Designing a nanobody against a phage head closure protein

The target, a phage head closure protein from Eubacteriales (possibly one domain of it): MDDEIILIAVKTGTDDIGNPVVVEKTERAVICKVQSVDRQEFFKAGQVGMNPKYRFDTDKVNYNGEELVKYKDKVYGIYRTYERTDSDTIELYAEEKAGVTYVEQDD

The starting nanobody, or binder: QVQLVESGGGLVQPGGSLRLSCAASRSISSIFRMGWYRQAPGKERESVASHGNRGVIFYADSVKGRFTISRDNAKNTVYLQMNSLKPEDTAVYYCTTWEHNKPPQSWGQGTQVTVSS

Backbone model:
């Protein structure tokens, strides 16, 4: 099934007091096939406390090392990838966390 | 496969601080994501914090605002600064790595953190 995801890249810096802050955020919409993670992936990732939810299959040229992906208004962390050797496809493995948190100041 | 050695655990009173270190056997600058998980007796493993090679940081809600993860690529080490420790933070803490084209496989031997009065 073809669907749309938003790949999110951030750059971090420091504020005037030295606290880490997001200084740049870019978002790119790309077309993908949405897959559920298979049983082996779910089991192995769960052994280190991860909660894998989706695998997104997209063209290799669409992926620039982004660590976050938004799908249906929820942000997921990309925790690993797999570049297929027999096609132009890269698989992006995304985890769900309760109250997804990425680099931001709480203040 | 990368070897990871955790250190810095110990016994501390509630409200205290500890800094955990995870030293890697090779360069960490290309490792996609490194982080910490913990396991208390009788409980499931819990992801605590992770730091991506492009600067994205995740924290569990239970530690957000109290714990800070950082990377030192020159020393091939990831740190977890734990402040305002609570008895609920008592666990064995493990360092993990995630690399492209590999399942999550690498973790260390763990370091015990005990928070009690």
């Amino acid at each position: 099934m073809d669907d749309e995801i938003i790949l999110i890249a951030v750059k971090t810096g420091t504020d005037d007091i030295g606290n880490p802050v997001v200084v740049e955020k870019t978002e790119r919409a790309v077309i993908c096939k949405v897959q559920s993670v298979d049983r082996q992936e779910f089991f192995k990732a769960g052994q280190v406390g991860m909660n894998p939810k989706y695998r997104f299959d997209t063209d290799k040229v669409n992926y620039n090392g982004e660590e976050l992906v938004k799908y249906k208004d929820k942000v997921y962390g990309i925790y690993r990838t797999y570049e297929r050797t027999d096609s132009d496809t890269i698989e992006l493995y995304a985890e769900e966390k309760a109250g997804v948190t990425y680099v931001e100041q709480d203040d | 496969q990368v070897q990871l050695v955790e250190s810095g655990g110990g016994l501390v009173q509630p409200g205290g601080s500890l800094r955990l270190s995870c030293a890697a056997s090779r360069s960490i600058s290309s490792i996609f994501r490194m982080g910490w998980y913990r396991q208390a007796p009788g409980k499931e493993r819990e992801s605590v914090a992770s730091h991506g090679n492009r600067g994205v940081i995740f924290y569990a809600d239970s530690v957000k605002g109290r714990f800070t993860i950082s990377r030192d690529n020159a020393k091939n080490t990831v740190y977890l600064q734990m402040n305002s420790l609570k008895p609920e933070d008592t666990a064995v803490y493990y360092c993990t790595t995630w690399e492209h084209n590999k399942p999550p496989q690498s973790w260390g031997q763990g370091t015990q953190v005990t928070v009690s009065s």

The site spans a target helix from K44 to V48 with nearby M50, the region around E67, a strand from G77 to E83, and the target's tail from about K97 onward. Numbering is sequential along each chain rather than by an antibody scheme. The structures are models, so every effect on binding is a prediction and not a measurement. Each round swaps binder residues in the best design so far, the incumbent.

1. What does G52D+P103Y do, when the binder's G52 in CDR2 only grazes target E67, and its P103 in CDR3 grazes target K44 and R80? The variant ranks far worse, and the starting design stays. The model cannot place it with confidence, so there are no new contacts to read. Aspartate might repel E67, but either swap could be responsible.

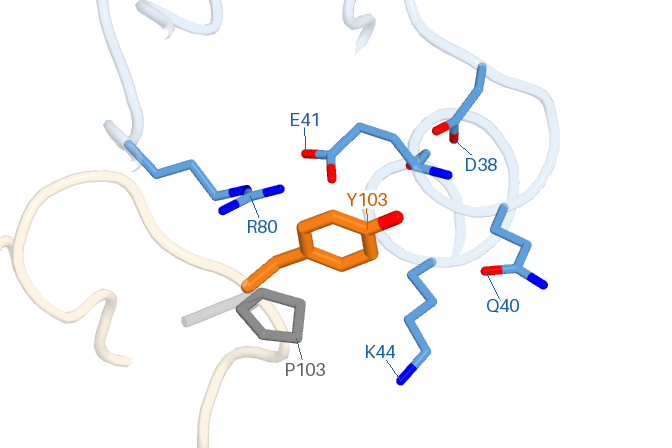
P103Y, with the variant laid onto the earlier pose near target K44 and R80; the old side chain is gray, the new one orange and the target blue. Here and below, any dashes link polar atoms that lie close in one sampled model; the text follows the consensus of the predictions, so the two can differ.

2. In CDR3, W98 lies against target A45, V48, M50 and Y79, so what follows from W98I? The design is predicted to bind more tightly and becomes the incumbent. Isoleucine keeps M50 and Y79 and adds R80, while binder P104 reaches target V48 and binder S47 forms a backbone hydrogen bond with target G49. The slimmer side chain probably stays suitably hydrophobic while letting its neighbors settle closer.

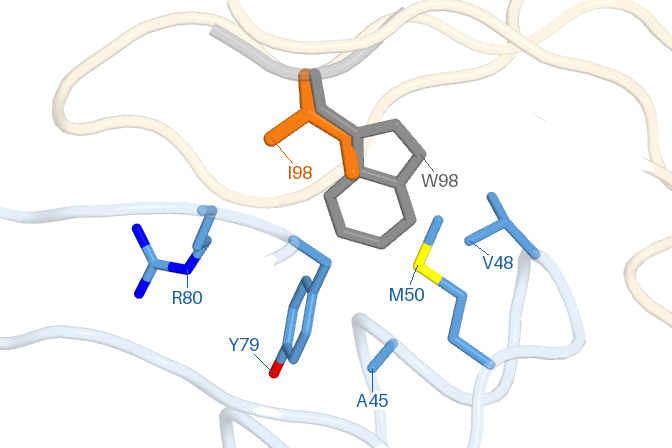
W98I among target A45, V48, M50, Y79 and R80.

3. How does Y59I+T96W fare, given that Y59 in CDR2 brushes target A98 and G99, and T96 in CDR3 rests on target V48? It ranks better, and both swaps carry forward. I59 meets target T101, and W96 covers M50 as well as V48. A broad ring plausibly suits that hydrophobic patch, though the credit cannot be divided.

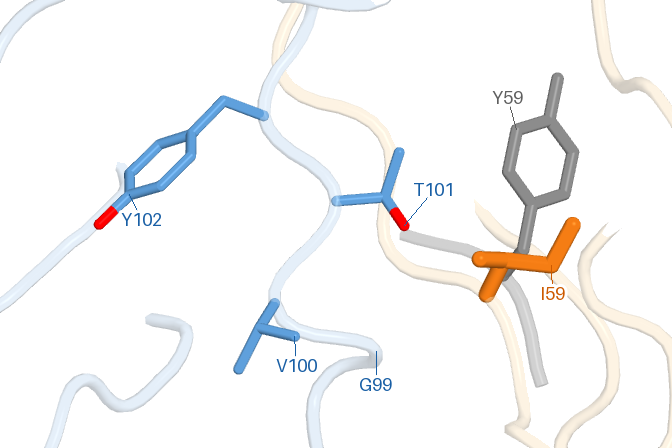
Y59I beside target G99, V100, T101 and Y102.

4. The binder's N101 in CDR3 touches target Y82 and hydrogen-bonds to the backbone of T81 and E83; what comes of N101E? Predicted binding is weaker, so the swap is dropped. Glutamate keeps those contacts and adds a hydrogen bond to target R80, but brings a negative charge close to E83. Repulsion likely outweighs the gain.

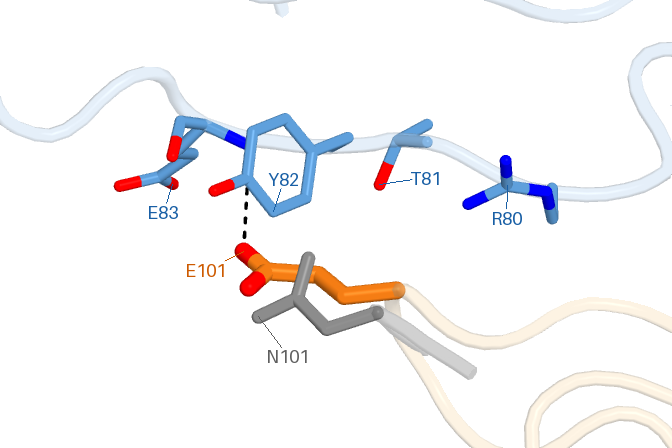
N101E beside target R80, T81, Y82 and E83.

5. What about G52N+F58Y in CDR2, where G52 skims target E67 and F58 sits against target L68 and G77? This pair ranks far worse and is discarded. N52 hydrogen-bonds to E67, but Y58 lies against target V100 and Y102 instead, and binder F32 loses target I78 and Y79. The new bond seems to come with a shifted pose, which either swap might cause.

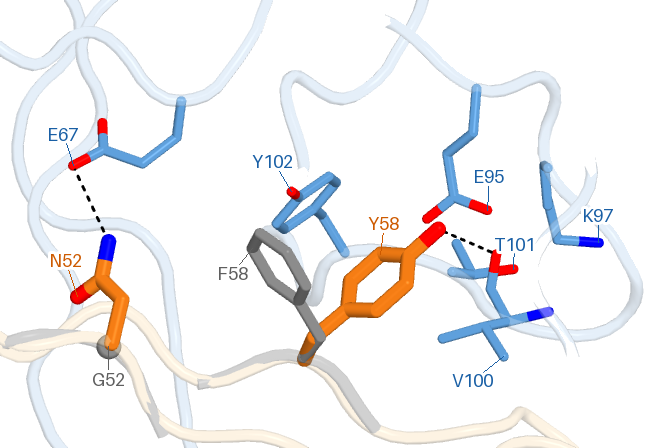
F58Y+G52N, with the old binder laid onto the new pose, near target E67, V100 and Y102.

6. With R33 in CDR1 forming a salt bridge to target E67, and I57 in CDR2 lightly brushing target T101 to V103, where does R33K+I57F land? It ranks worse, leaving the incumbent in place. K33 keeps the bridge and adds target Y79, while F57 touches Y102 and E104 and bonds backbone to backbone with Y102. Binder F58 and P104 change contacts too, but nothing clearly explains the decline.

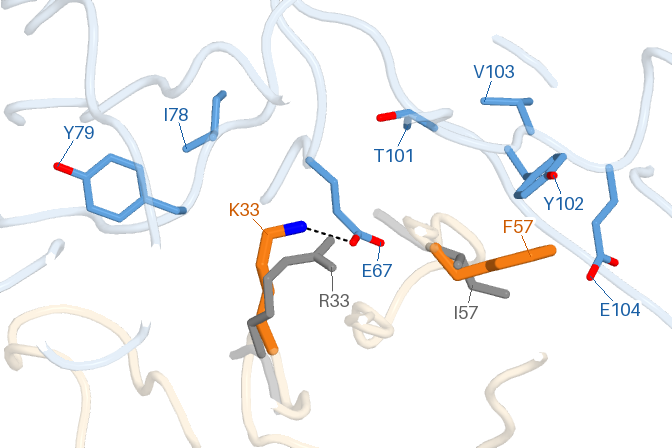
I57F+R33K near target E67, Y79, Y102 and E104.

7. In CDR1, I31 has no lasting contact with the target and F32 leans on target I78, Y79 and R80; what is the effect of I31F+F32E? Tighter binding is predicted, and the pair is kept. F31 also stays clear of the target. E32 hydrogen-bonds to the backbone and side chain of target T81, which binder H100 and N101 release. A polar partner may suit this strand edge, although an indirect effect of F31 remains possible.

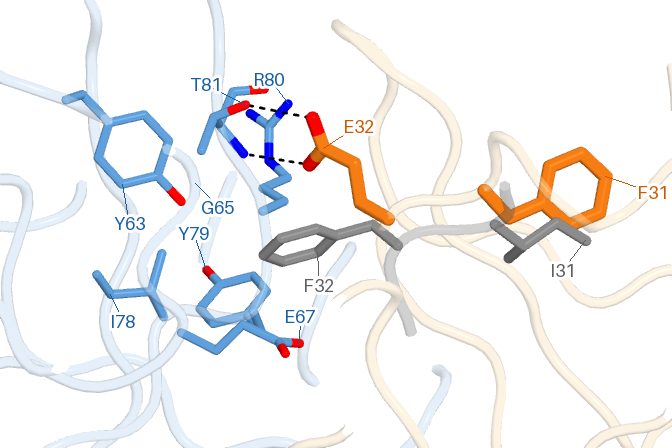
F32E+I31F near target I78, Y79, R80 and T81.

8. What happens with H51M+I57P in CDR2, where H51 makes no consistent contact and I57 grazes target T101 and Y102? The ranking is essentially unchanged, and the incumbent stays. M51 finds no partner, while P57 meets target P20. Binder G55 trades a hydrogen bond with target E67 for one with T12, and binder I59 loses its backbone bond to G99. Gains and losses may cancel.

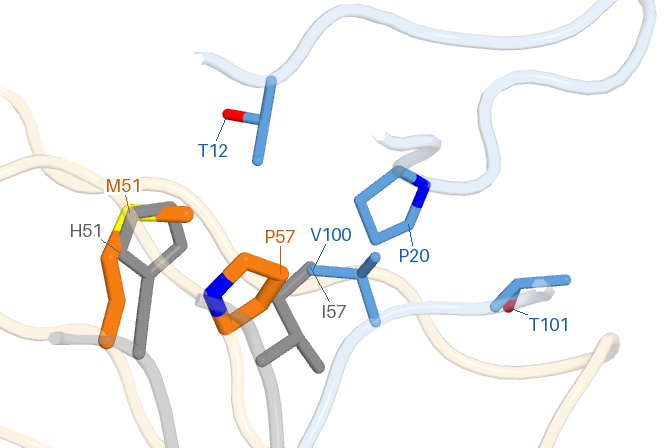
I57P+H51M near target T12, P20, V100 and T101.

9. P104 in CDR3 rests against target V48, so how does P104S compare? It is predicted to bind more weakly and is set aside. Serine holds no lasting contact, although binder P103 and Q105 gain hydrogen bonds to target K44. Proline probably supplies both a nonpolar surface for V48 and stiffness for the loop.

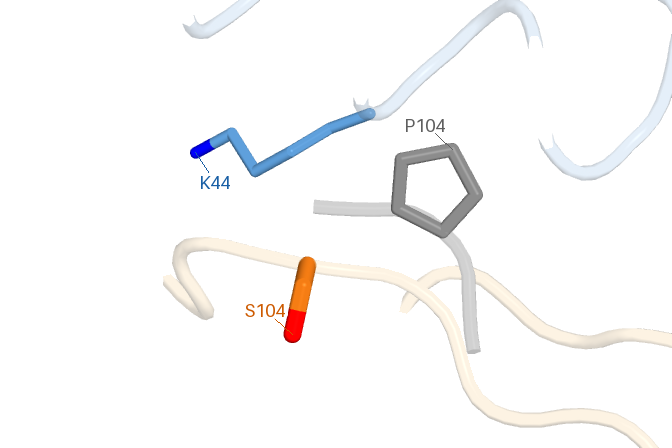
P104S, with the old binder laid onto the new pose, near target K44.

10. What does N101D do, now that the binder's N101 touches target Y82 and hydrogen-bonds to the backbone of E83? The design ranks worse, and asparagine stays. Aspartate keeps both contacts and makes a backbone bond with target T81, while binder K102 loses its bond to R80. Since both acids fall short, negative charge near E83 is a plausible shared cause.

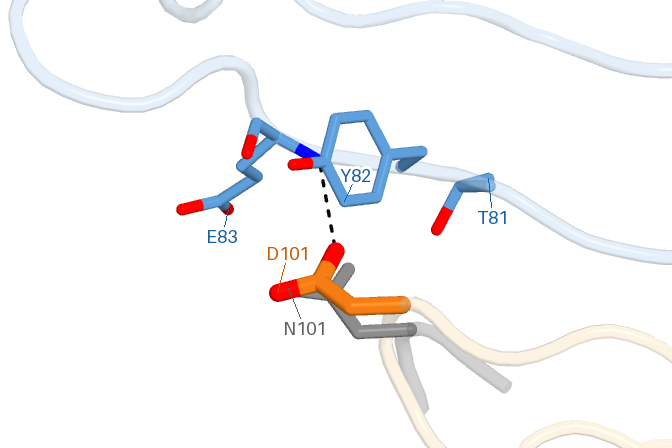
N101D beside target T81, Y82 and E83.

11. How do the swaps in I57P+P104S combine, with I57 brushing target T101 and Y102, and P104 lying on target V48? The pair ranks far worse and is not kept. P57 meets target P20 and Y102, and S104 only skims K44. Binder G55 loses its bond to target E67, and binder F58 leaves I78 and V100. Disturbing CDR2 and CDR3 together may cost more than disturbing either.

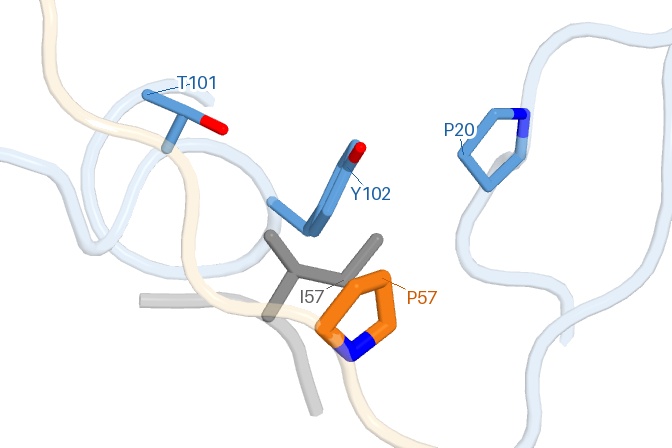
I57P near target P20, T101 and Y102.

12. What of I57G+I59V, where I57 grazes target T101 and Y102, and I59 touches T101 and bonds backbone to backbone with G99? This design is predicted to bind more tightly and takes over as incumbent. G57 forms a backbone hydrogen bond with T101, and V59 keeps the bond to G99 while nestling against it. Binder H51 also reaches target V103, and binder R71 forms a salt bridge with D106. Together, the smaller residues probably let the target's tail lie closer along CDR2.

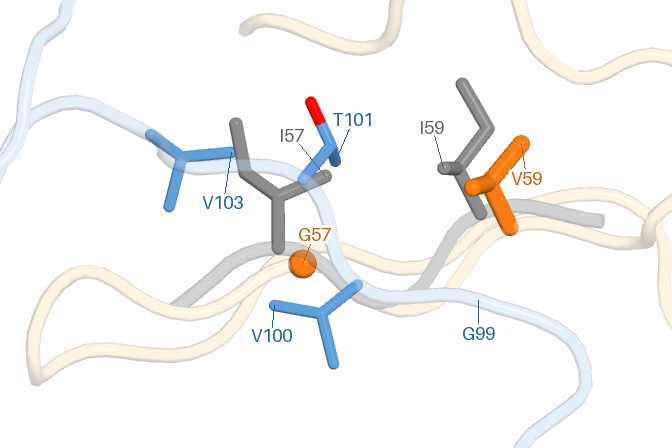
I59V+I57G beside target G99, V100, T101 and V103.

13. G52 now skims target E67, V103 and E104, and G57 bonds to the backbone of target T101; what does G52L+G57K bring? Predicted binding is much weaker, so both glycines stay. K57 touches target E104 and forms a salt bridge with D106, while L52 only grazes E67. However, binder E32 loses target T81, and binder R33 loses its bridge to E67. Bulk at either position may displace these anchors.

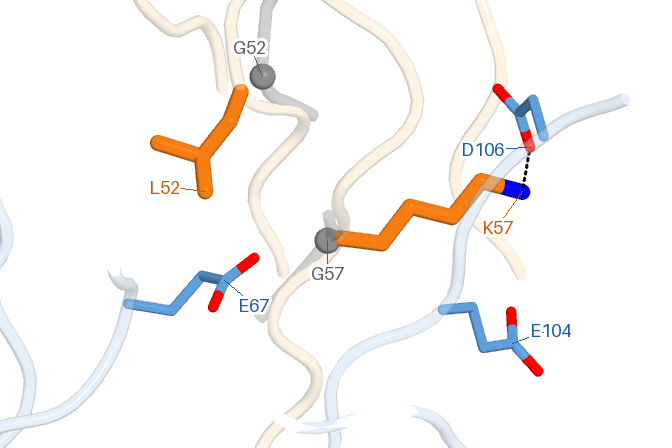
G57K+G52L, with the old binder laid onto the new pose, near target E67, E104 and D106.

14. Where does S29D+R54K rank, given that S29 in CDR1 brushes target D106, and R54 in CDR2 lies against target E67 and bonds to it through its own backbone? It comes out about level, and the incumbent remains. D29 still only brushes D106, and K54 repeats arginine's contacts. That is understandable, since a backbone bond needs no particular side chain.

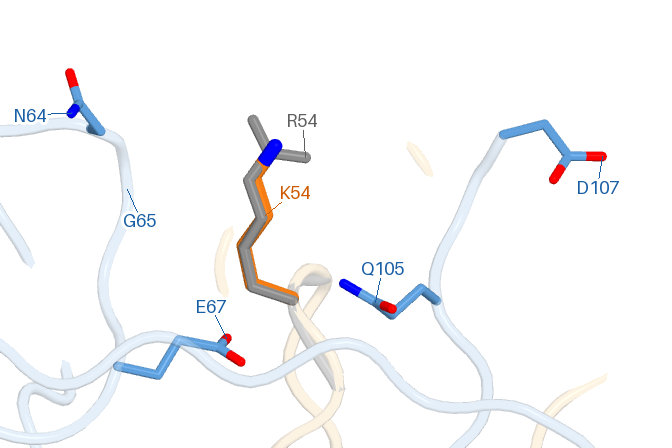
R54K near target N64, G65 and E67.

15. What does G52H do alone, replacing the glycine that skims target E67, V103 and E104? It ranks far worse and is dropped. Histidine presses against E67, but binder N53 loses its hydrogen bond there, and binder E32 and R45 lose bonds to target T81 and Q47. This isolated swap suggests that position 52 lacks room for a side chain, or needs glycine's backbone flexibility.

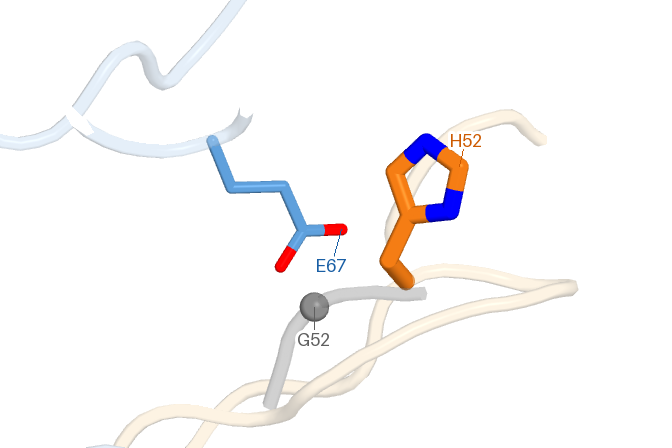
G52H beside target E67.

16. How does G52R+I98L turn out, with G52 near target E67 and I98 against target Y79 and R80? Much weaker binding is predicted, and the incumbent holds. R52 makes a salt bridge with E67, but L98 keeps only R80, and binder E32 lets go of target T81. Even a complementary charge seems unable to pay for replacing G52, though leucine may share the blame.

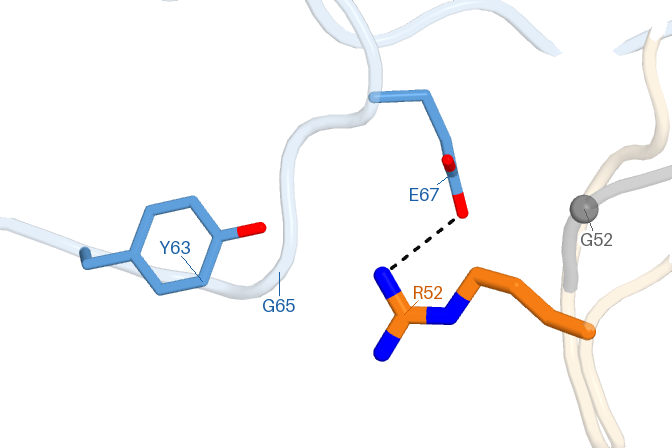
G52R near target Y63, G65 and E67.

The best design overall comes from round 12 and carries I31F+F32E+I57G+Y59V+T96W+W98I relative to the start. It ranks far better than the starting nanobody, and its interface is modeled with confidence.

Its sequence: QVQLVESGGGLVQPGGSLRLSCAASRSISSFERMGWYRQAPGKERESVASHGNRGVGFVADSVKGRFTISRDNAKNTVYLQMNSLKPEDTAVYYCWTIEHNKPPQSWGQGTQVTVSS

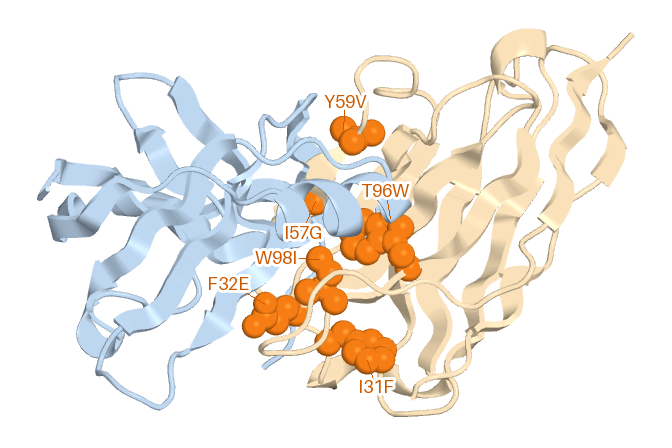
The whole final complex, with the target pale blue, the binder pale orange and side chains that differ from the start as orange spheres.

The predictions favor hydrophobic cover for target V48 and M50, supplied by binder W96 and P104, with Y37 also on V48. Along the target strand they favor a compact I98 against Y79 and R80, an aromatic F58 against G77 to Y79, a hydrogen-bonding E32 at T81, and a neutral N101 beside Y82 and E83. Target E67 is held by the positive charge of binder R33 and the backbone of binder N53 to V56. Small residues at binder 57 and 59 appear to suit backbone pairing with target T101 and G99. The support for W96, E32, G57 and V59 comes from paired swaps, so their individual roles are less certain.

The predictions disfavor acids at binder 101, serine in place of P104 and, above all, replacing G52: every design that does so ranks far worse, although only histidine is tested alone. On this target, a new hydrogen bond or salt bridge appears to be worth little if it unseats the contacts already in place.